Substitutions in a nanobody against the flavin reductase RutF

The target was RutF, a flavin reductase (DIM6/NTAB) family NADH-FMN oxidoreductase from Pseudomonadota, possibly represented here by a single domain.

Target sequence: MPPKLTVVLDKATSTRALVEGSGTFVIQVPTAAQLHLTHAVGTRSLADEPDKLARAGVELFAREGHDLPFVAGCSAWLACRLIPEPHNQNTYDLFIGEVVAAWADTRVFSDGHWHFENADPSLRSLHYIAGGQFYAIGESLTV

Starting nanobody: QVQLQESGGGLVQAGGSLRLSCAASGNTSLLFYMGWYRQAPGKEREFVAAILRSGYAKYADSVKGRFTISRDNAKNTVYLQMNSLKPEDTAVYYCASLASGYWGQGTQVTVSS

In silico complex, binder last:
């Protein structure tokens, strides 16, 4: 079975409308170097500010076979097909995606493993808290 | 790297119709979401309609049922069919590539009462 994931998309967002209309989306994993653009794009609606990505310095690219905008500089990208679940979507704003393709930046991912320790710290992944506060992924720990 | 050129604007009586076209050239692989926006004098630019490459379309409430957006992916052209025009539809209409942030120079639509 292909990998699956979930995302919560508020009814008022432009993203939800696009996902419902297209049946596809891409999960994009930003790096610490993308801190400011990550915050800027997360605080404004695309419908209200159609050029918000360009103003935030976002550079897009296309991948053959996927009619989706990909953000340059991310550490990973997951192209997804929506699995329709009307009750979950209508009641809980919960969307289930099937991962149909994935890519990762080889500076931080190789041989099936993440290797942030050998790369510039600006390539570390972000964890959003609230109110504009983020943490970067910490040191690798092994059991 | 993308150029957008609108055409089809003009003067029309209330109740009439116009069809706008937007021809794209350059790196057309970046034309994910295409849309139309409009700006009346002294007002903020507002969303009118958008269309995905798949043909899925979304409209502002003020134009829903009167306007139809379409695209011909082979010709890299987006259309806005405007029916039952009202004087309040008077504006400069802009074609846009939403996510990638390219804009046309605009075409004037004037609806006389």

Residues are numbered sequentially along each chain, not by an antibody scheme. The site on the target combined helical residues, including Ala17, Leu18, Gly21 and Ser22, with loop residues such as Pro50, Ala62, Asp67, Leu68 and Pro69. It was largely nonpolar, with a few acidic side chains.

Every structure and binding effect described here was computed, not measured. Each trial made substitutions in the incumbent, the best nanobody up to that point, and was compared with it.

Trial 1. Y56F/K58L, both in CDR2, improved predicted binding and gave a new incumbent. Phe56 rested against target Gly21 as the tyrosine had. Leu58 kept the lysine's contact with target Ala17 and added Leu18, while binder Leu30 gained target Phe61. Shedding a hydroxyl and a charge plausibly suited this nonpolar helix face, though neither substitution was tested alone.

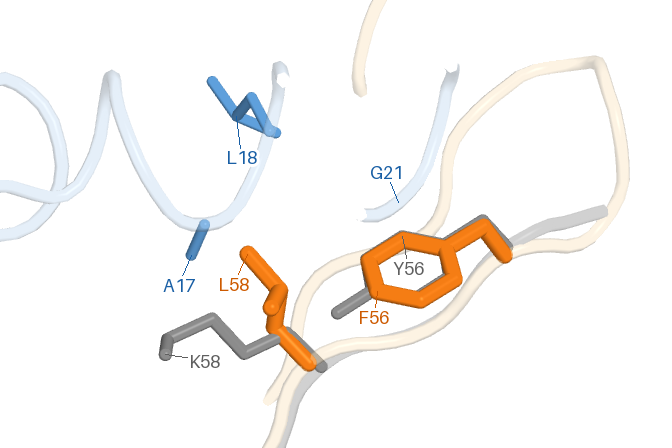
Y56F/K58L beside target Ala17, Leu18 and Gly21, with old side chains in gray, new ones in orange and target residues in blue. These views use one predicted model apiece and draw its polar contacts as dashes; some don't hold up in repeat predictions, and the text doesn't count them.

Trial 2. With R53K/F56M in CDR2, predicted binding was weaker, and the incumbent stayed. Arg53 had formed a salt bridge with target Asp67, and Phe56 had covered target Gly21. The variant could not be placed reliably, so its contacts were unknown. Lysine retains the charge but lacks arginine's broad hydrogen-bonding group, which may have mattered.

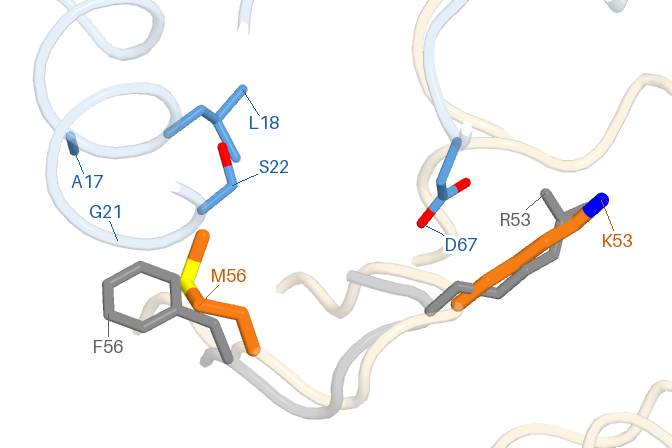
R53K/F56M with target Ala17, Leu18, Gly21, Ser22 and Asp67.

Trial 3. F32P/F56I/L58M greatly reduced predicted binding and was discarded. Phe32 in CDR1 had lain against target Ala62, Leu68 and Pro69, while Phe56 and Leu58 had met the target helix. No dependable model of the complex emerged. Proline removes the aromatic ring and constrains the backbone, making it a reasonable suspect among the three.

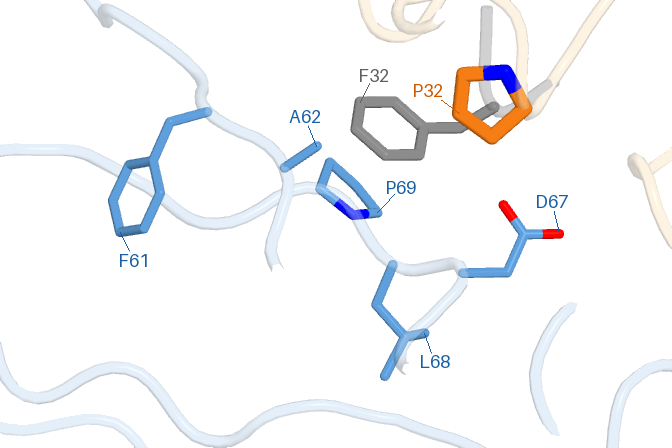
F32P, with the variant laid onto the earlier design's pose, near target Phe61, Ala62, Asp67, Leu68 and Pro69.

Trial 4. Predicted binding was stronger with Y33L/S100T, which became the incumbent. In CDR1, Tyr33 had contacted target Leu18 and Pro69, and Leu33 kept only Leu18. In CDR3, Thr100 merely grazed target Ala54 and Leu60, as the serine had. These contacts did not explain the gain, although a smaller aliphatic residue at 33 may have let the surfaces settle together.

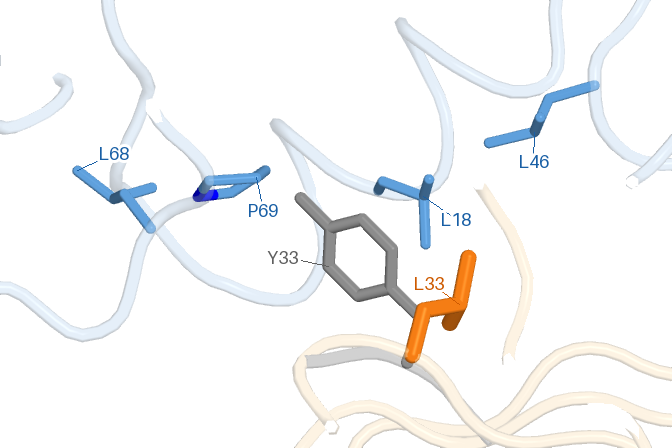
Y33L with target Leu18, Leu46, Leu68 and Pro69.

Trial 5. L52R/F56H in CDR2 reduced predicted binding and was not kept. Arg52 still reached target Leu18 and Ser22, but His56 held only Gly21, where the phenylalanine had also met Ala17. Binder Phe32 lost target Asp67, and framework Phe47 lost target Ala47. Placing charged or polar groups against a mostly nonpolar surface was a likely cost.

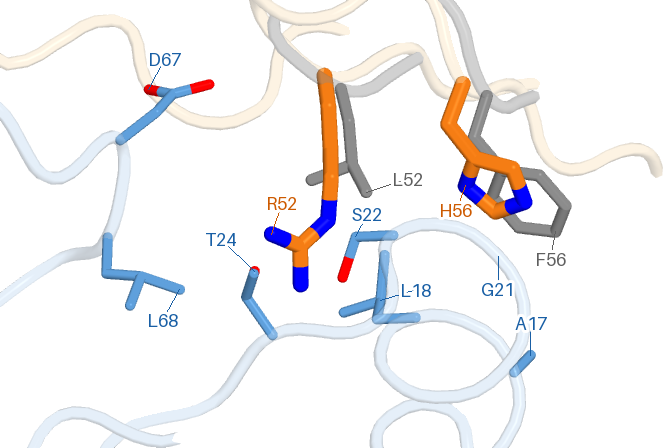
L52R/F56H with target Ala17, Leu18, Gly21, Ser22, Thr24, Asp67 and Leu68.

Trial 6. L58Y/G101K made predicted binding much weaker, leaving the incumbent in place. Leu58 had fitted against target Ala17 and Leu18, and Gly101 in CDR3 had sat at the edge of target Pro50, Asp51 and Ala54. The variant's position on the target was uncertain. Either larger side chain could have caused crowding, and a lysine near Asp51 was evidently not enough to compensate.

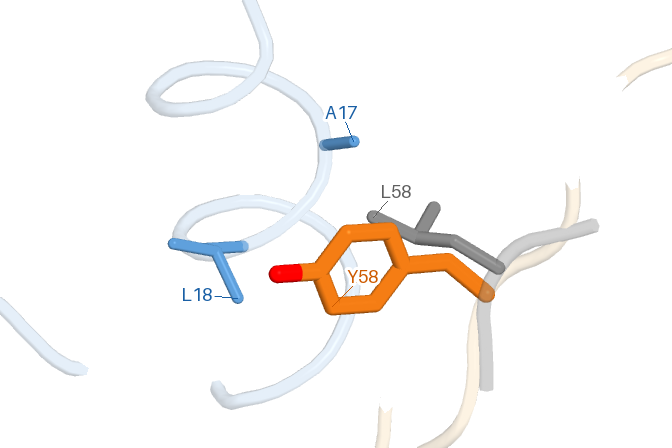
L58Y beside target Ala17 and Leu18.

Trial 7. For S29I/L33F/L52V, predicted binding was sharply reduced, and the variant was dropped. Ser29 in CDR1 had only brushed target Ala62, whereas Leu33 and Leu52 had both pressed on target Leu18. With no trustworthy arrangement to inspect, the cause remained open. Restoring a ring at 33 while shortening 52 may have spoiled the fit around Leu18, even though all the new residues were hydrophobic.

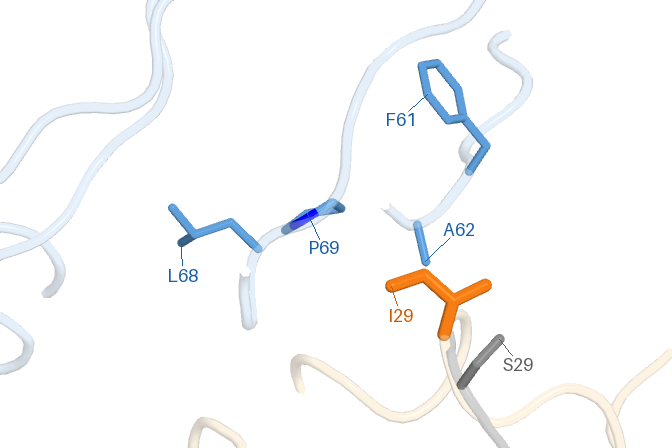
S29I near target Phe61, Ala62, Leu68 and Pro69.

Trial 8. L33M/F56M/A99Y left predicted binding essentially unchanged, so the incumbent stood. Met33 maintained the contact with target Leu18, and Met56 exchanged target Ala17 for Leu18 while keeping Gly21. In CDR3, Tyr99 preserved the alanine's contact with target Leu53 and its backbone hydrogen bond to Pro50, and added Leu46 and Pro69. Binder Leu52 lost target Ser22. There was apparently room for a large residue at 99, but the extra contacts brought no net benefit in this combination.

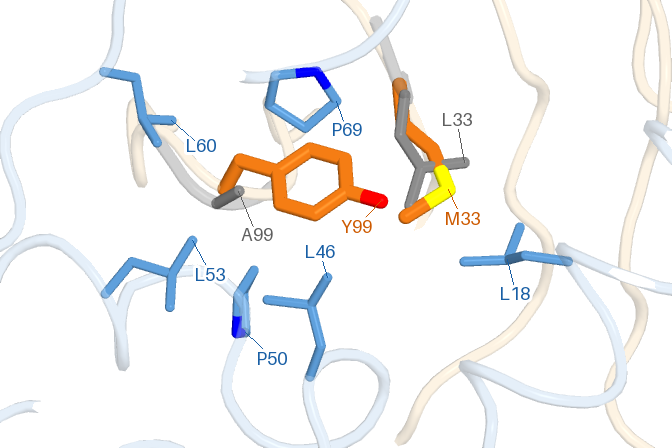
A99Y and L33M with target Leu18, Leu46, Pro50, Leu53, Leu60 and Pro69.

Trial 9. A99M/G101A in CDR3 strengthened predicted binding and was carried forward. Met99 reached target Leu46 and Pro69 as well as Leu53, though the backbone hydrogen bond to Pro50 was gone. Ala101 sat against target Asp51, which the glycine had scarcely reached. Elsewhere, binder Leu30 gained target Leu60 and Ala62, while binder Phe32, Leu52 and Leu58 lost target Ala62, Ser22 and Ala17, respectively. Methionine may have filled a hydrophobic patch, or alanine may have steadied the loop.

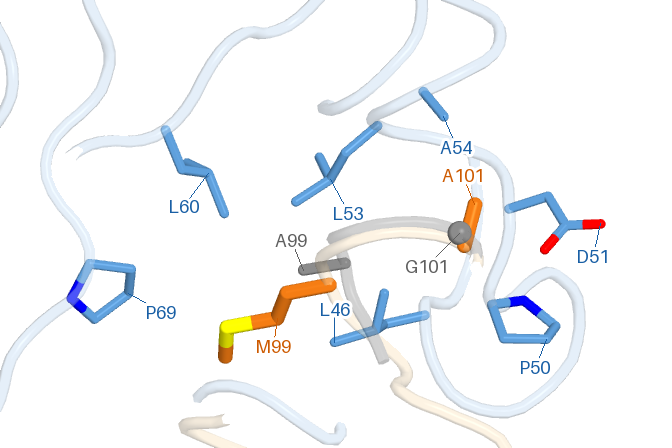
A99M/G101A with target Leu46, Pro50, Asp51, Leu53, Ala54, Leu60 and Pro69.

Trial 10. Under L33M/L52N, predicted binding was weaker, and neither substitution was retained. Met33 met target Leu18 as the leucine had, but Asn52 made only glancing contact with Leu18 and Ser22. Binder Phe32 gained target Ala62 and Phe56 gained target Leu18, without making up the difference. Since Met33 had appeared in a neutral combination in trial 8, the loss of hydrophobic cover at 52 seemed the likelier cause.

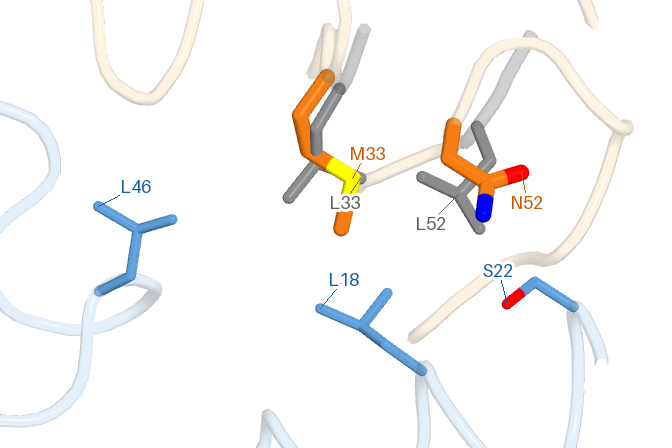
L33M/L52N with target Leu18, Ser22 and Leu46.

Trial 11. F32P/F56I gave much weaker predicted binding and was set aside. Phe32 had spanned target Asp67, Leu68 and Pro69, and Phe56 had covered target Ala17 and Gly21. As in trial 3, the complex could not be modelled with confidence. The pair was thus damaging without L58M, but the proline and the isoleucine were never separated.

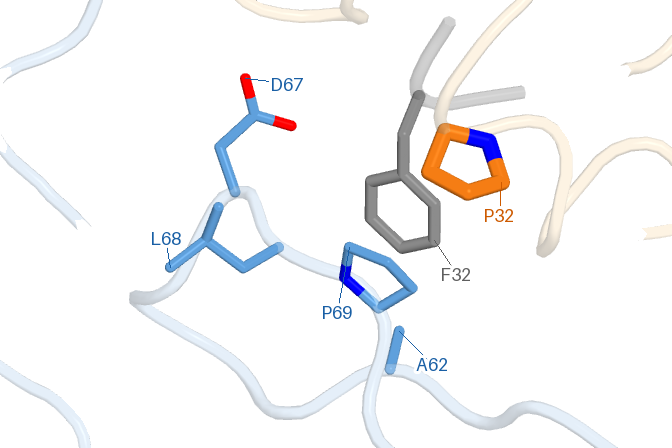
F32P beside target Ala62, Asp67, Leu68 and Pro69.

Trial 12. Predicted binding fell steeply with F56W/L98Y, and the incumbent remained. Trp56 added target Leu18 to Ala17 and Gly21, and Tyr98 in CDR3 lay on target Pro50 as the leucine had. However, binder Leu58 lost target Leu18, and framework Trp103 lost both its packing and its hydrogen bond with target Asp51. The larger rings appeared to make their contacts at the expense of their neighbors.

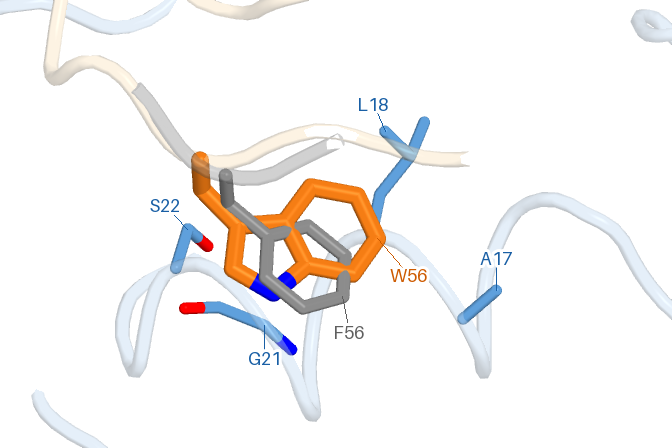
F56W with target Ala17, Leu18, Gly21 and Ser22.

Trial 13. F32Y/L52S weakened predicted binding and was not adopted. Tyr32 kept the contacts with target Asp67, Leu68 and Pro69 and added a hydrogen bond to the Leu68 backbone. Ser52 was left hardly in contact with target Leu18, which binder Phe56 now reached. As in trial 10, a small polar residue at 52 probably gave up useful packing, and this may have masked any value in the tyrosine.

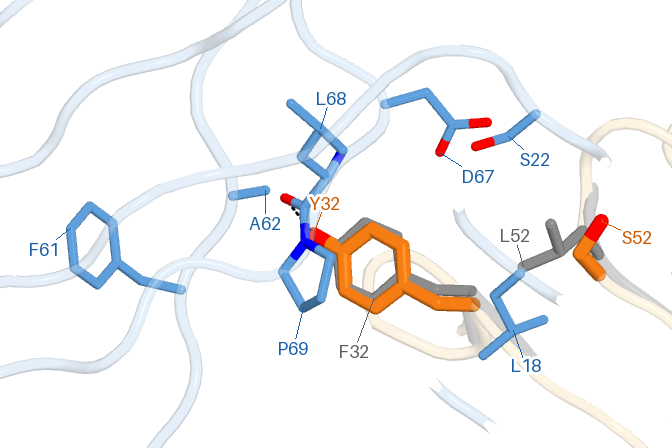
F32Y/L52S with target Leu18, Ser22, Phe61, Ala62, Asp67, Leu68 and Pro69.

Trial 14. S29T/F56A/M99A improved predicted binding and took over as the incumbent. Thr29, like the serine, only skimmed target Ala62. Ala56 kept target Gly21 and traded Ala17 for Ser22, and Ala99 kept target Leu46 and Leu53 but not Pro69. Binder Phe32, Leu52 and Leu58 gained target Ala62, Leu68 and Ser14, respectively, while Arg53 lost its salt bridge to target Asp67. Smaller side chains may have allowed closer seating, and neither the ring at 56 nor the methionine at 99 proved essential.

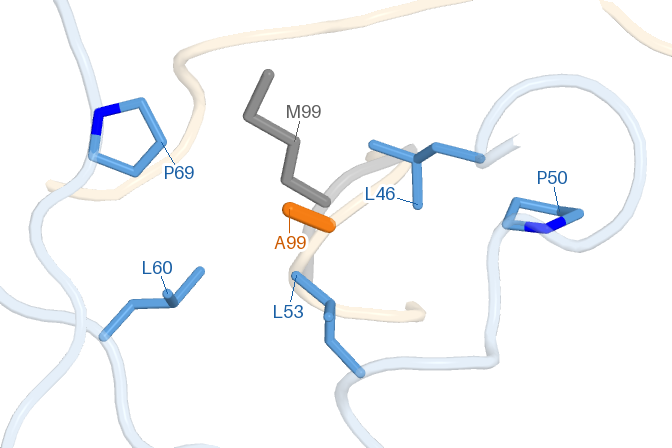
M99A with target Leu46, Pro50, Leu53, Leu60 and Pro69.

Trial 15. With L58H/A99S, predicted binding was far weaker, and the incumbent held. Leu58 had run along target Ser14, Ala17 and Leu18, and Ala99 had faced target Leu46 and Leu53. The variant had no well-defined placement. Both substitutions put polar groups where nonpolar ones had met target leucines, a plausible reason for the loss.

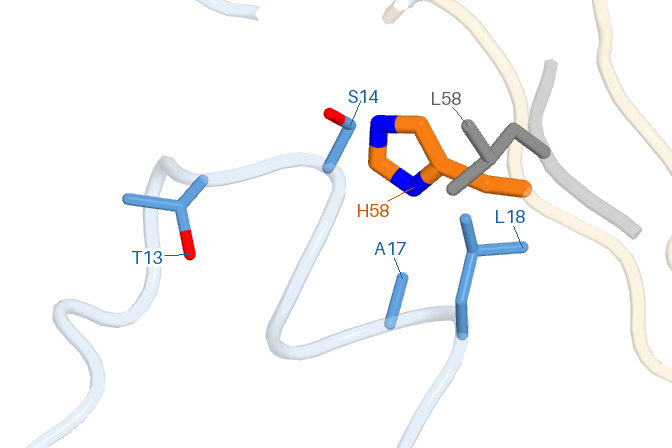
L58H beside target Thr13, Ser14, Ala17 and Leu18.

The best design overall came from trial 14 and differed from the start by S29T/Y33L/Y56A/K58L/S100T/G101A. Its predicted binding was much stronger than the starting nanobody's, and its modelled interface was moderately confident.

Final nanobody: QVQLQESGGGLVQAGGSLRLSCAASGNTTLLFLMGWYRQAPGKEREFVAAILRSGAALYADSVKGRFTISRDNAKNTVYLQMNSLKPEDTAVYYCASLATAYWGQGTQVTVSS

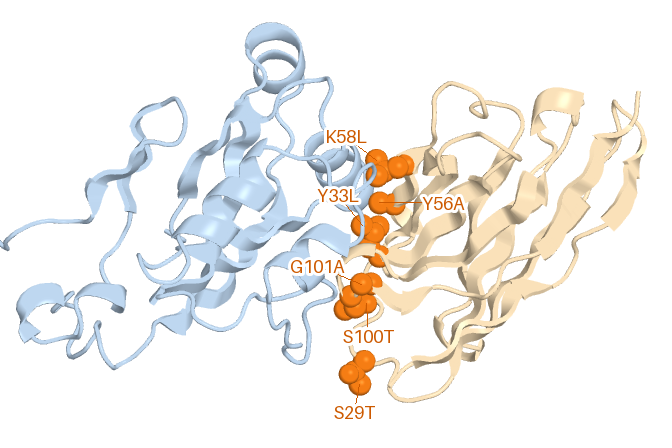
The whole final complex, with the target in pale blue, the binder in pale orange and side chains that differ from the start as orange spheres.

The predictions favored a close, mostly hydrophobic fit, although substitutions always came in groups and single-position preferences remained inferences. Target Leu18 was best served by leucines at binder positions 33, 52 and 58, with alanine sufficient at 56 opposite target Gly21 and Ser22. Binder Leu30 and the ring of Phe32 covered the target loops around Phe61 and Leu68. Binder Arg53 stayed against target Asp67, but its salt bridge was dispensable.

Around target Leu46, Pro50, Asp51 and Leu53, the predictions favored leucine at binder position 98, alanine or methionine at 99, and alanine at 101. The framework contributed too, with Tyr37 hydrogen-bonded to the backbone of target Ala47 and Trp103 to target Asp51. Combinations to avoid were those with polar or charged residues at binder position 52, histidine or tyrosine at 58, serine at 99, lysine at 101, proline at 32 with isoleucine at 56, or larger rings at both 56 and 98. Added bulk and added contacts did not reliably improve predicted binding.